The target is an SRR1-like domain-containing protein from the Candida/Lodderomyces clade.

Target sequence: MEELQLGIAKYREVIHNSNFFNEVKETVLVENGYTKIRCLALGSPSESSDARYQYAFLLELMDFLNITQISLYDPVFTKLDKQVFASYVVEESFEPKNDDKVLHYIPHAPLSVMEQILKNEKPTAFLGNDIIAHTDRLTKRKLADLYPSMAILVHYSKTDPVEDGFVKVLPKSRNNQNTQTNQNTQTNQNTQTNQNKRSSRNGRKSFKEPEIEYDLNSVYFDGVEIKRFKHNYVKGDVWGNSFSDIAFHNIHTKK

Starting nanobody, numbered sequentially rather than by an antibody scheme: AVQLQASGGGFVQPGGSLRLSCAASGFGNSPYITGWFRQAPGKEREFVSAIVNSTGRTYYADSVKGRFTISRDNSKNTVYLQMNSLRAEDTATYYCAAILIRYAPLSNNLYWGQGTQVTVSS

Predicted starting complex, target first:
């Protein structure tokens, strides 16, 4: 316990003085008025140095935002972790009040857990794995089949604004190849017989994925903005990969 | 070798004040954090306060905020815990400990001083 307490304070000091935390502060300062932090998928600070850094980050974020009310959950929390959390609420179900403005902090959740969070807690601001980097190993079809809410969120993150604006004239290198500015949800039917099979003898010519018909009515959101950080990785004697792929996501709720 | 010497314990009435000292040696120029812990009879040891010796940044347990102040004197390599508005529940053996600020997560860099007794009684 005592080693853990001083270890947490040590990690807080490392984060407090870092360029990464300066970037985080600048990003979250633009969005003021948060009244609560909901922390999910933290891991066990008593058993993992990554989780200990992630907890130290949470404590620094609370101090910066002047938030004392937080709600934590991870099924892996040990008895020792709960003793460290002492005055903080540890609860699986999260029911904020109508006037709460919640920042979700989800430092390392698998996609199955993130899908449940999107369905059950409907975050509007979350600090967690970059949804593009986290999903880039799946085809659009497989992502939509396994994690339909996340698939739609990723779809919105890659879509240019539907209505053009001359002020959005971009350098030529930015192309909307096959973006799915999806207008409609007619789907639920199976198109499981598509032929996304490619011949490896043919070499590496990529095969465009079939267009996906997303059920846009199944989700609470209609857009997302992502802010990435430049200094979230630090060489091995510091937090290393404890914050790898972390980004800030602003999820736009439907009217 | 790193050594920590805690002192300044004693008997005091409720509402009184006491100042603990933790003198450190053997850290050289390395940055470290000094912390105070306390253990009452039959209870687990609990965190009280900590200070970063290089920057002066402080940490407090909720149970002592507003009553206890941690500080440092760099010329003496000493950390102080000023305890005001003492209550019976503050009665405990107080220990200082220090941890080196290193980036490596695996380290035998936690050091303990001997305890000093604080008794708050009418």
């Amino acid at each position: 316990m005592e080693e853990l307490q001083l270890g947490i304070a040590k990690y807080r000091e490392v984060i407090h003085n870092s360029n990464f935390f300066n970037e985080v502060k600048e990003t979250v300062l633009v969005e003021n008025g948060y009244t609560k932090i909901r922390c999910l998928a933290l891991g066990s600070p008593s058993e993992s140095s990554d989780a200990r850094y992630q907890y130290a980050f949470l404590l620094e974020l609370m101090d910066f935002l002047n938030i004392t009310q937080i709600s934590l959950y991870d099924p892996v929390f040990t008895k020792l972790d709960k003793q460290v959390f002492a005055s903080y609420v540890v609860e699986e179900s999260f029911e904020p009040k109508n006037d709460d403005k919640v920042l979700h902090y989800i430092p390392h959740a698998p996609l199955s857990v993130m899908e449940q969070i999107l369905k059950n807690e409907k975050p509007t601001a979350f600090l967690g794995n970059d949804i593009i980097a986290h999903t880039d190993r799946l085809t659009k079809r497989k992502l939509a089949d396994l994690y339909p809410s996340m698939a739609i969120l990723v779809h919105y993150s890659k879509t240019d604004p539907v209505e053009d604006g001359f002020v959005k004239v971009l350098p030529k290198s930015r192309n909307n190849q096959n973006t799915q500015t999806n207008q409609n949800t007619q789907t639920n039917q199976n198109t499981q017989t598509n032929q996304n099979k490619r011949s490896s003898r043919n070499g590496r010519k990529s095969f465009k994925e079939p267009e996906i018909e997303y059920d846009l009515n199944s989700v609470y959101f209609d857009g997302v903005e992502i802010k990435r950080f430049k200094h979230n990785y630090v060489k091995g004697d510091v937090w290393g990969n404890s914050f790898s792929d972390i980004a800030f996501h602003n999820i736009h709720t439907k009217k | 070798a790193v050594q920590l010497q805690a002192s300044g314990g004693g008997f005091v009435q409720p509402g009184g004040s006491l100042r603990l000292s933790c003198a450190a040696s053997g850290f050289g120029n390395s940055p470290y954090i000094t912390g105070w812990f306390r253990q009452a009879p039959g209870k687990e040891r609990e965190f009280v306060s900590a200070i970063v010796n290089s920057t002066g940044r402080t940490y407090y347990a909720d149970s002592v905020k507003g009553r206890f102040t941690i500080s440092r004197d760099n010329s003496k390599n000493t950390v102080y815990l000023q305890m005001n508005s003492l209550r019976a529940e503050d009665t405990a053996t107080y220990y200082c400990a220090a941890i080196l600020i290193r980036y490596a997560p695996l380290s035998n860099n936690l050091y303990w001083g001997q305890g000093t007794q604080v008794t708050v009684s009418s």

All structures and binding effects described here are computed, not measured.

## Step 1: Two isoleucines

What does T55I/L110I do to the binder, whose T55 grazes target E13 and whose L110 rests against target E3? Predicted binding is weaker than for the starting design, the initial reference. No reliable pose emerges, so the cause is unclear.

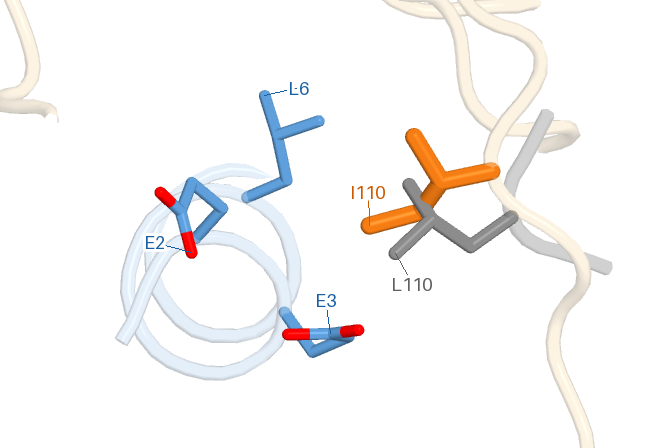
L110I near target E2, E3 and L6, with the old side chain gray, the new one orange and target residues blue. Here and below, any dashes link polar atoms that lie close in one sampled model; some don't hold up in repeat predictions, and the text doesn't count them.

## Step 2: CDR2

Binder T55 brushes target E13, while R57 forms salt bridges with target E13 and E60 and a hydrogen bond with H16. How does T55Y/R57S fare? The modelled interface deteriorates sharply, leaving no dependable pose. Serine cannot replace arginine's charge pairing, a plausible cost, though the bulky tyrosine may contribute.

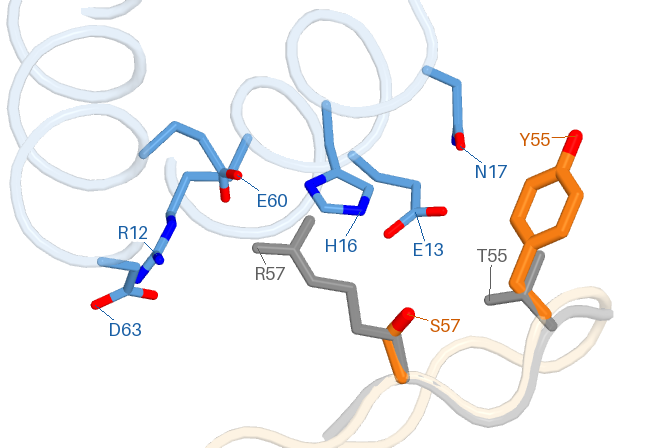
T55Y/R57S overlaid on the earlier pose, near target E13, H16 and E60.

## Step 3: Across two loops

What about V52R/Y59I/P105Y? Binder V52 touches target E13, Y59 hydrogen-bonds to it and lies against target A9 and R12, and P105 has no stable contact. The trio is computed to be strongly unfavorable. The pose is uncertain, but losing the ring and hydroxyl of Y59 may matter.

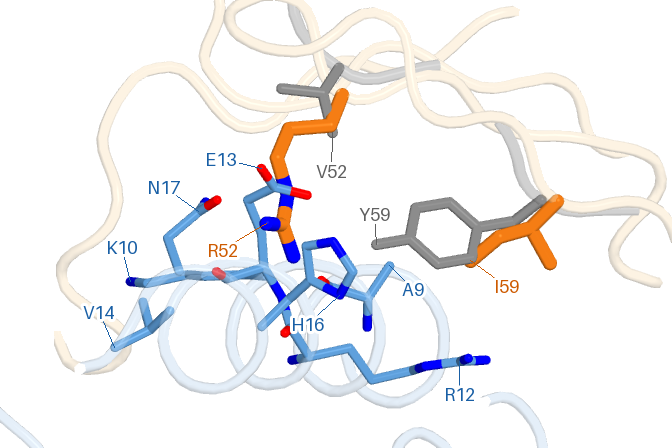
V52R/Y59I overlaid on the earlier pose, near target A9, R12 and E13.

## Step 4: Two arginines and an alanine

Binder R57 pairs with target E13 and E60, A97 skims target L6, and R102 has a backbone hydrogen bond with target K10. What follows from R57L/A97G/R102Y? Predicted binding is much weaker, with no convincing pose. Losing R57's salt bridges is again a suspect, although it is not tested alone.

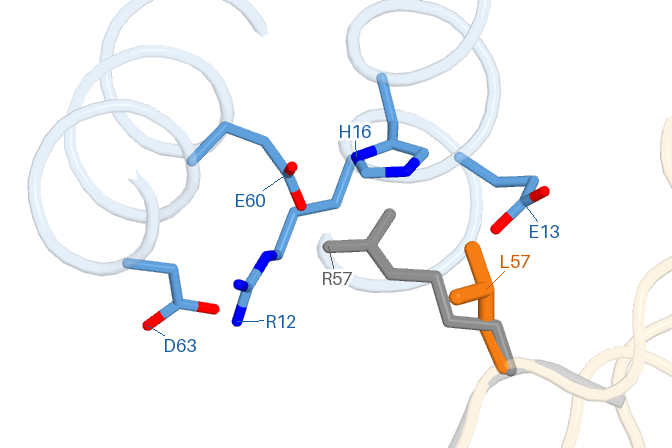
R57L overlaid on the earlier pose, near target E13, H16 and E60.

## Step 5: Aromatic side chains

How does A50W/L100Q/Y103L compare? Binder A50 and L100 lightly touch target L6 and K10, respectively, and Y103 leans on target V14, D237 and V238. The combination is predicted to destabilize the complex. Without a trustworthy pose, crowding by tryptophan and lost tyrosine packing remain guesses.

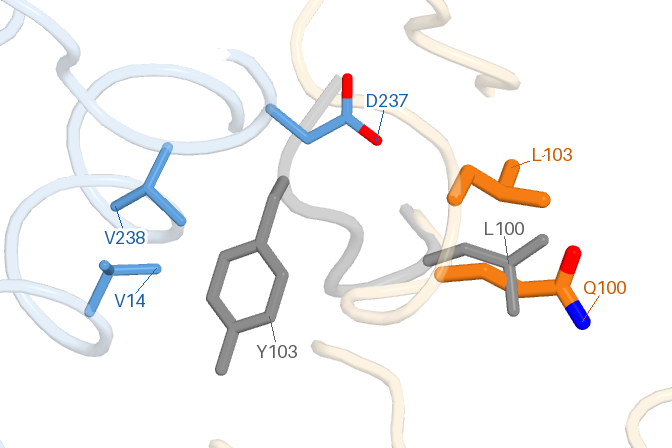
L100Q/Y103L overlaid on the earlier pose, near target V14, D237 and V238.

## Step 6: The ends of CDR3

Binder I99 sits against target L6, and L110 against target E3. What is the effect of I99F/L110R? The modelled interface deteriorates greatly, and the binder cannot be placed with confidence. Both larger side chains could disturb close packing.

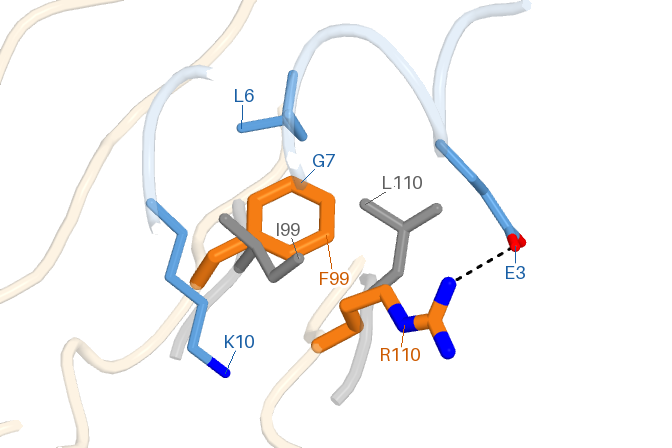
I99F/L110R beside target E3, L6, G7 and K10.

## Step 7: Position 110

And L110K alone, which replaces the binder leucine touching target E3? Predicted binding is weaker, and the pose is unresolved. Despite the nearby acid, this site seems to prefer leucine's nonpolar shape to a positive charge, consistent with the earlier isoleucine and arginine variants.

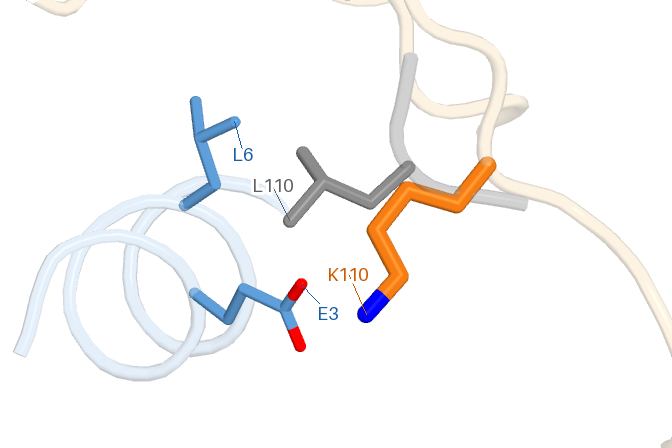
L110K beside target E3 and L6.

## Step 8: Position 102

Binder R102 shares a backbone hydrogen bond with target K10. What does R102D bring? It is predicted to stabilize the complex, and this design becomes the reference. D102 forms a salt bridge with K10, probably turning repulsion into attraction. Binder L106 also gains contact with target S49 and R52, and L110 with target E2.

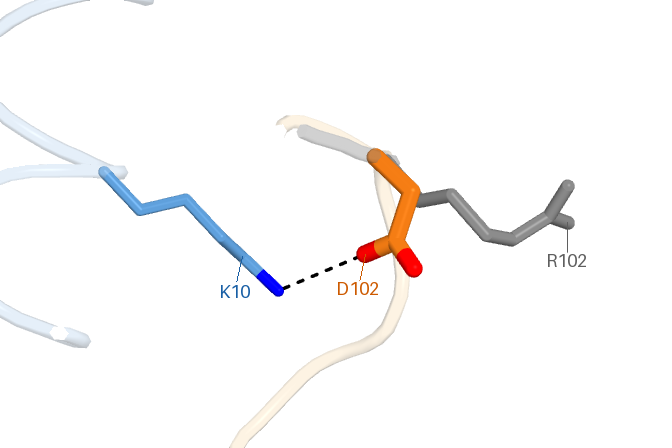
R102D beside target K10.

## Step 9: Shorter side chains

Binder I33 lies against target A9 and K10, and T55 just reaches target E13. What happens with I33V/T55S? The modelled interface improves, and both changes enter the reference.

V33 keeps the same partners, and S55 hydrogen-bonds to E13. Target K10 gains a backbone hydrogen bond with binder L100 and packing from I101. Binder R45 loses its salt bridge to target E2, and Y59 its hydrogen bond to E13. Smaller side chains may let the loops settle closer, but neither change can be credited alone.

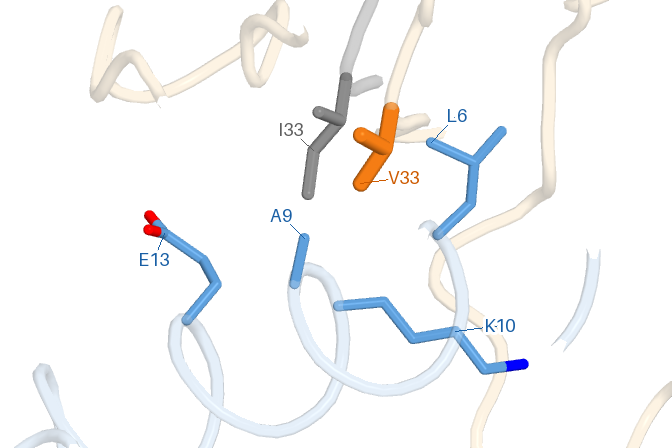
I33V beside target L6, A9, K10 and E13.

## Step 10: Positions 55, 100 and 101

What about S55H/L100I/I101D? Binder S55 hydrogen-bonds to target E13, L100 has a backbone hydrogen bond with target K10, and I101 touches both target residues. The set is computed to be highly unfavorable and yields no reliable pose. Aspartate might repel E13, and histidine might not fit where serine does.

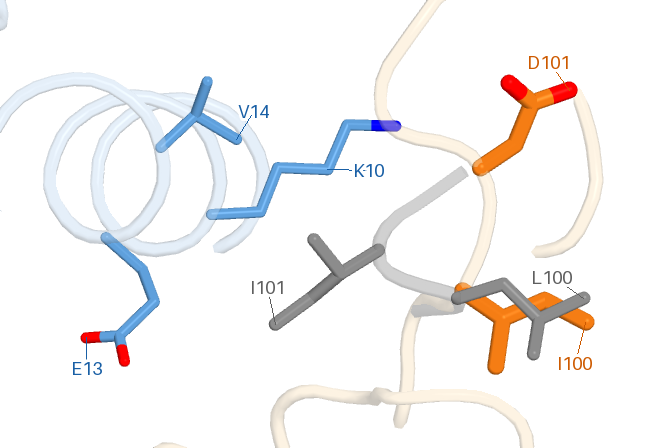
L100I/I101D overlaid on the earlier pose, near target K10, E13 and V14.

## Step 11: Positions 100 and 101

With binder L100 bonded to target K10, and I101 against target K10 and E13, how does L100K/I101L do? Predicted binding is weaker. Both positions keep their contacts, binder R45 regains its salt bridge to target E2, and D102 adds a backbone hydrogen bond with K10, while binder V33 loses target A9. These shifts do not clearly explain the result.

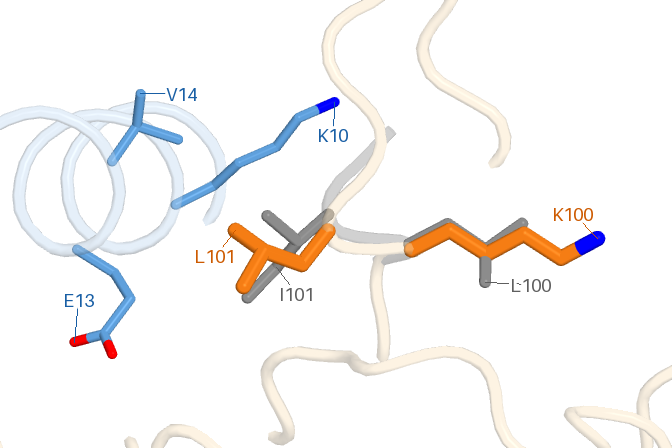
L100K/I101L beside target K10, E13 and V14.

## Step 12: Position 59

Binder Y59 rests on target A9 and R12. What does Y59Q do? It is predicted to destabilize the complex. Glutamine retains only the A9 contact, suggesting that the broad ring is useful for reaching both residues.

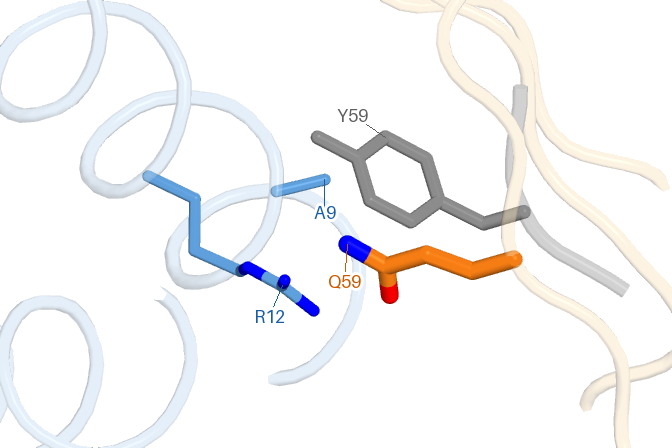
Y59Q beside target A9 and R12.

## Step 13: Position 98

Binder A98 grazes target L6. How does A98V fare? Predicted binding is about the same, so the reference stands. V98 makes no lasting contact, suggesting a peripheral role. Binder S107 gains a backbone hydrogen bond with target K10, while F37 loses contact with target Q5.

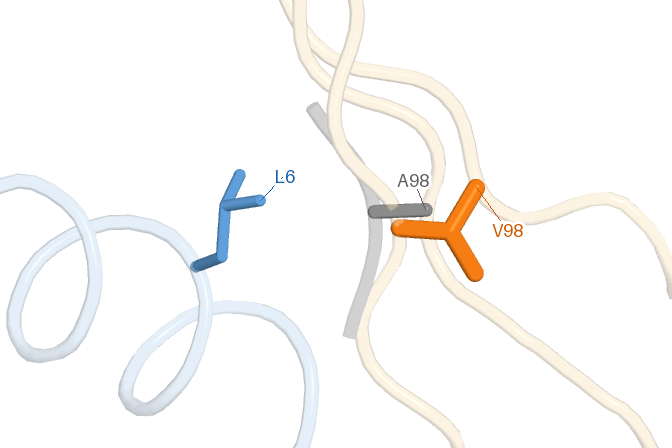
A98V beside target L6.

## Step 14: Position 107

What comes of S107Q, where the binder's serine brushes target E3 and K10? The change is computed to be roughly neutral and is not kept. Q107 has a backbone hydrogen bond with K10, which may owe little to its side chain.

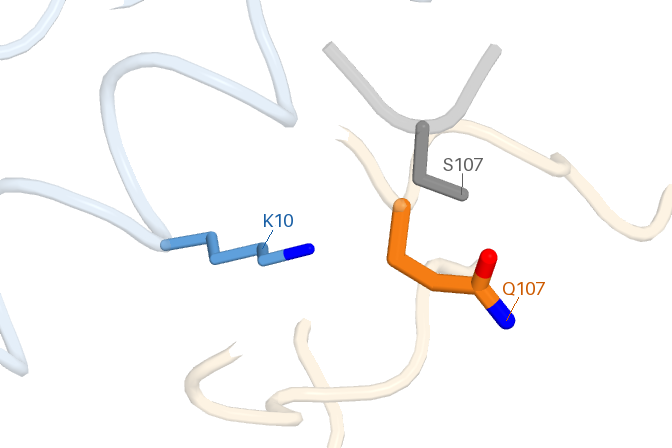
S107Q beside target K10.

## Step 15: CDR1 and CDR3

Binder V33 contacts target A9 and K10, and N108 contacts target E3. What is the effect of V33M/N108A? Predicted binding is far weaker.

M33 keeps both partners, but A108 has none. Binder A104 gains a backbone hydrogen bond with K10 and L106 meets target G7, while binder F37, I101 and L110 lose target Q5, K10 and E2, respectively. Methionine's length or the missing asparagine may shift the fit.

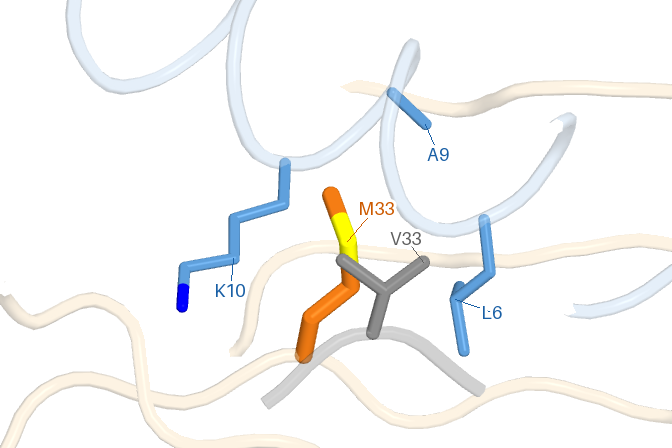
V33M beside target L6, A9 and K10.

## Step 16: Positions 106, 108 and 109

Binder L106 touches target S49, N108 touches target E3, and N109 has no steady partner. How does L106A/N108D/N109E compare? Predicted binding is stronger, and all three changes join the reference.

D108 forms salt bridges with target K10 and R52 and a hydrogen bond with Y11, and binder R57 picks up a hydrogen bond to target H16. A106 and E109 make no stable contacts. Charge pairing by D108 is the likeliest explanation, though no variant isolates it.

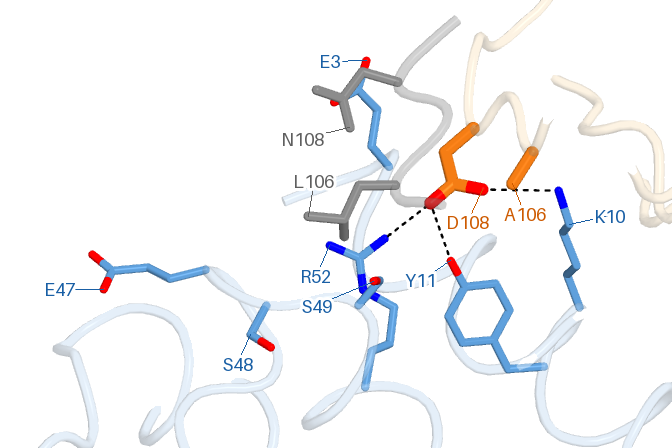
L106A/N108D near target E3, K10, Y11, S49 and R52.

## What does this target want from a binder?

The best design carries I33V/T55S/R102D/L106A/N108D/N109E. Its interface is confidently modelled, and its predicted binding is far stronger than the starting design's.

Final sequence: AVQLQASGGGFVQPGGSLRLSCAASGFGNSPYVTGWFRQAPGKEREFVSAIVNSSGRTYYADSVKGRFTISRDNSKNTVYLQMNSLRAEDTATYYCAAILIDYAPASDELYWGQGTQVTVSS

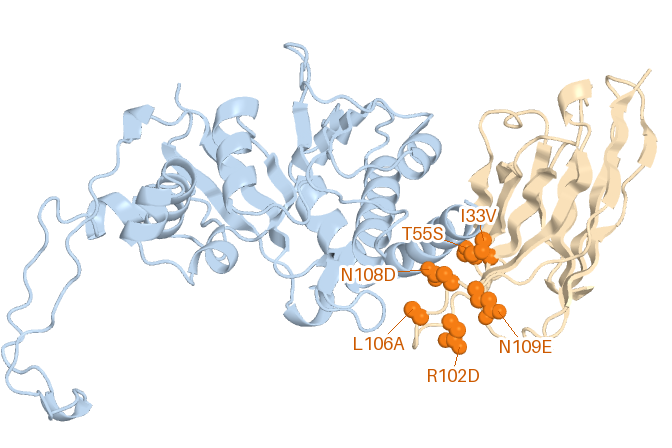
The final complex, with the target pale blue, the binder pale orange and side chains that differ from the start as orange spheres.

The predictions favor acidic CDR3 residues near target K10 and R52. R102D is the only gain traced to a single change, although in the final model it is D108 that pairs with these residues. In CDR2, they favor positive R57 facing target E13 and E60, a small hydrogen-bonding residue at 55, and aromatic Y59 against target A9 and R12.

They also favor compact nonpolar packing: binder V33, I99 and I101 around target K10, and L110 against target E2, E3 and L6. Binder V52 and Y103 touch target E13 and V238, respectively. The untested framework residues F37, R45, F47 and W112 together cover target E2, Q5 and L6.

Single changes argue against lysine at binder position 110 and glutamine at 59. Less certainly, combined changes argue against removing R57, enlarging residue 33 or 55, or placing an acid at 101.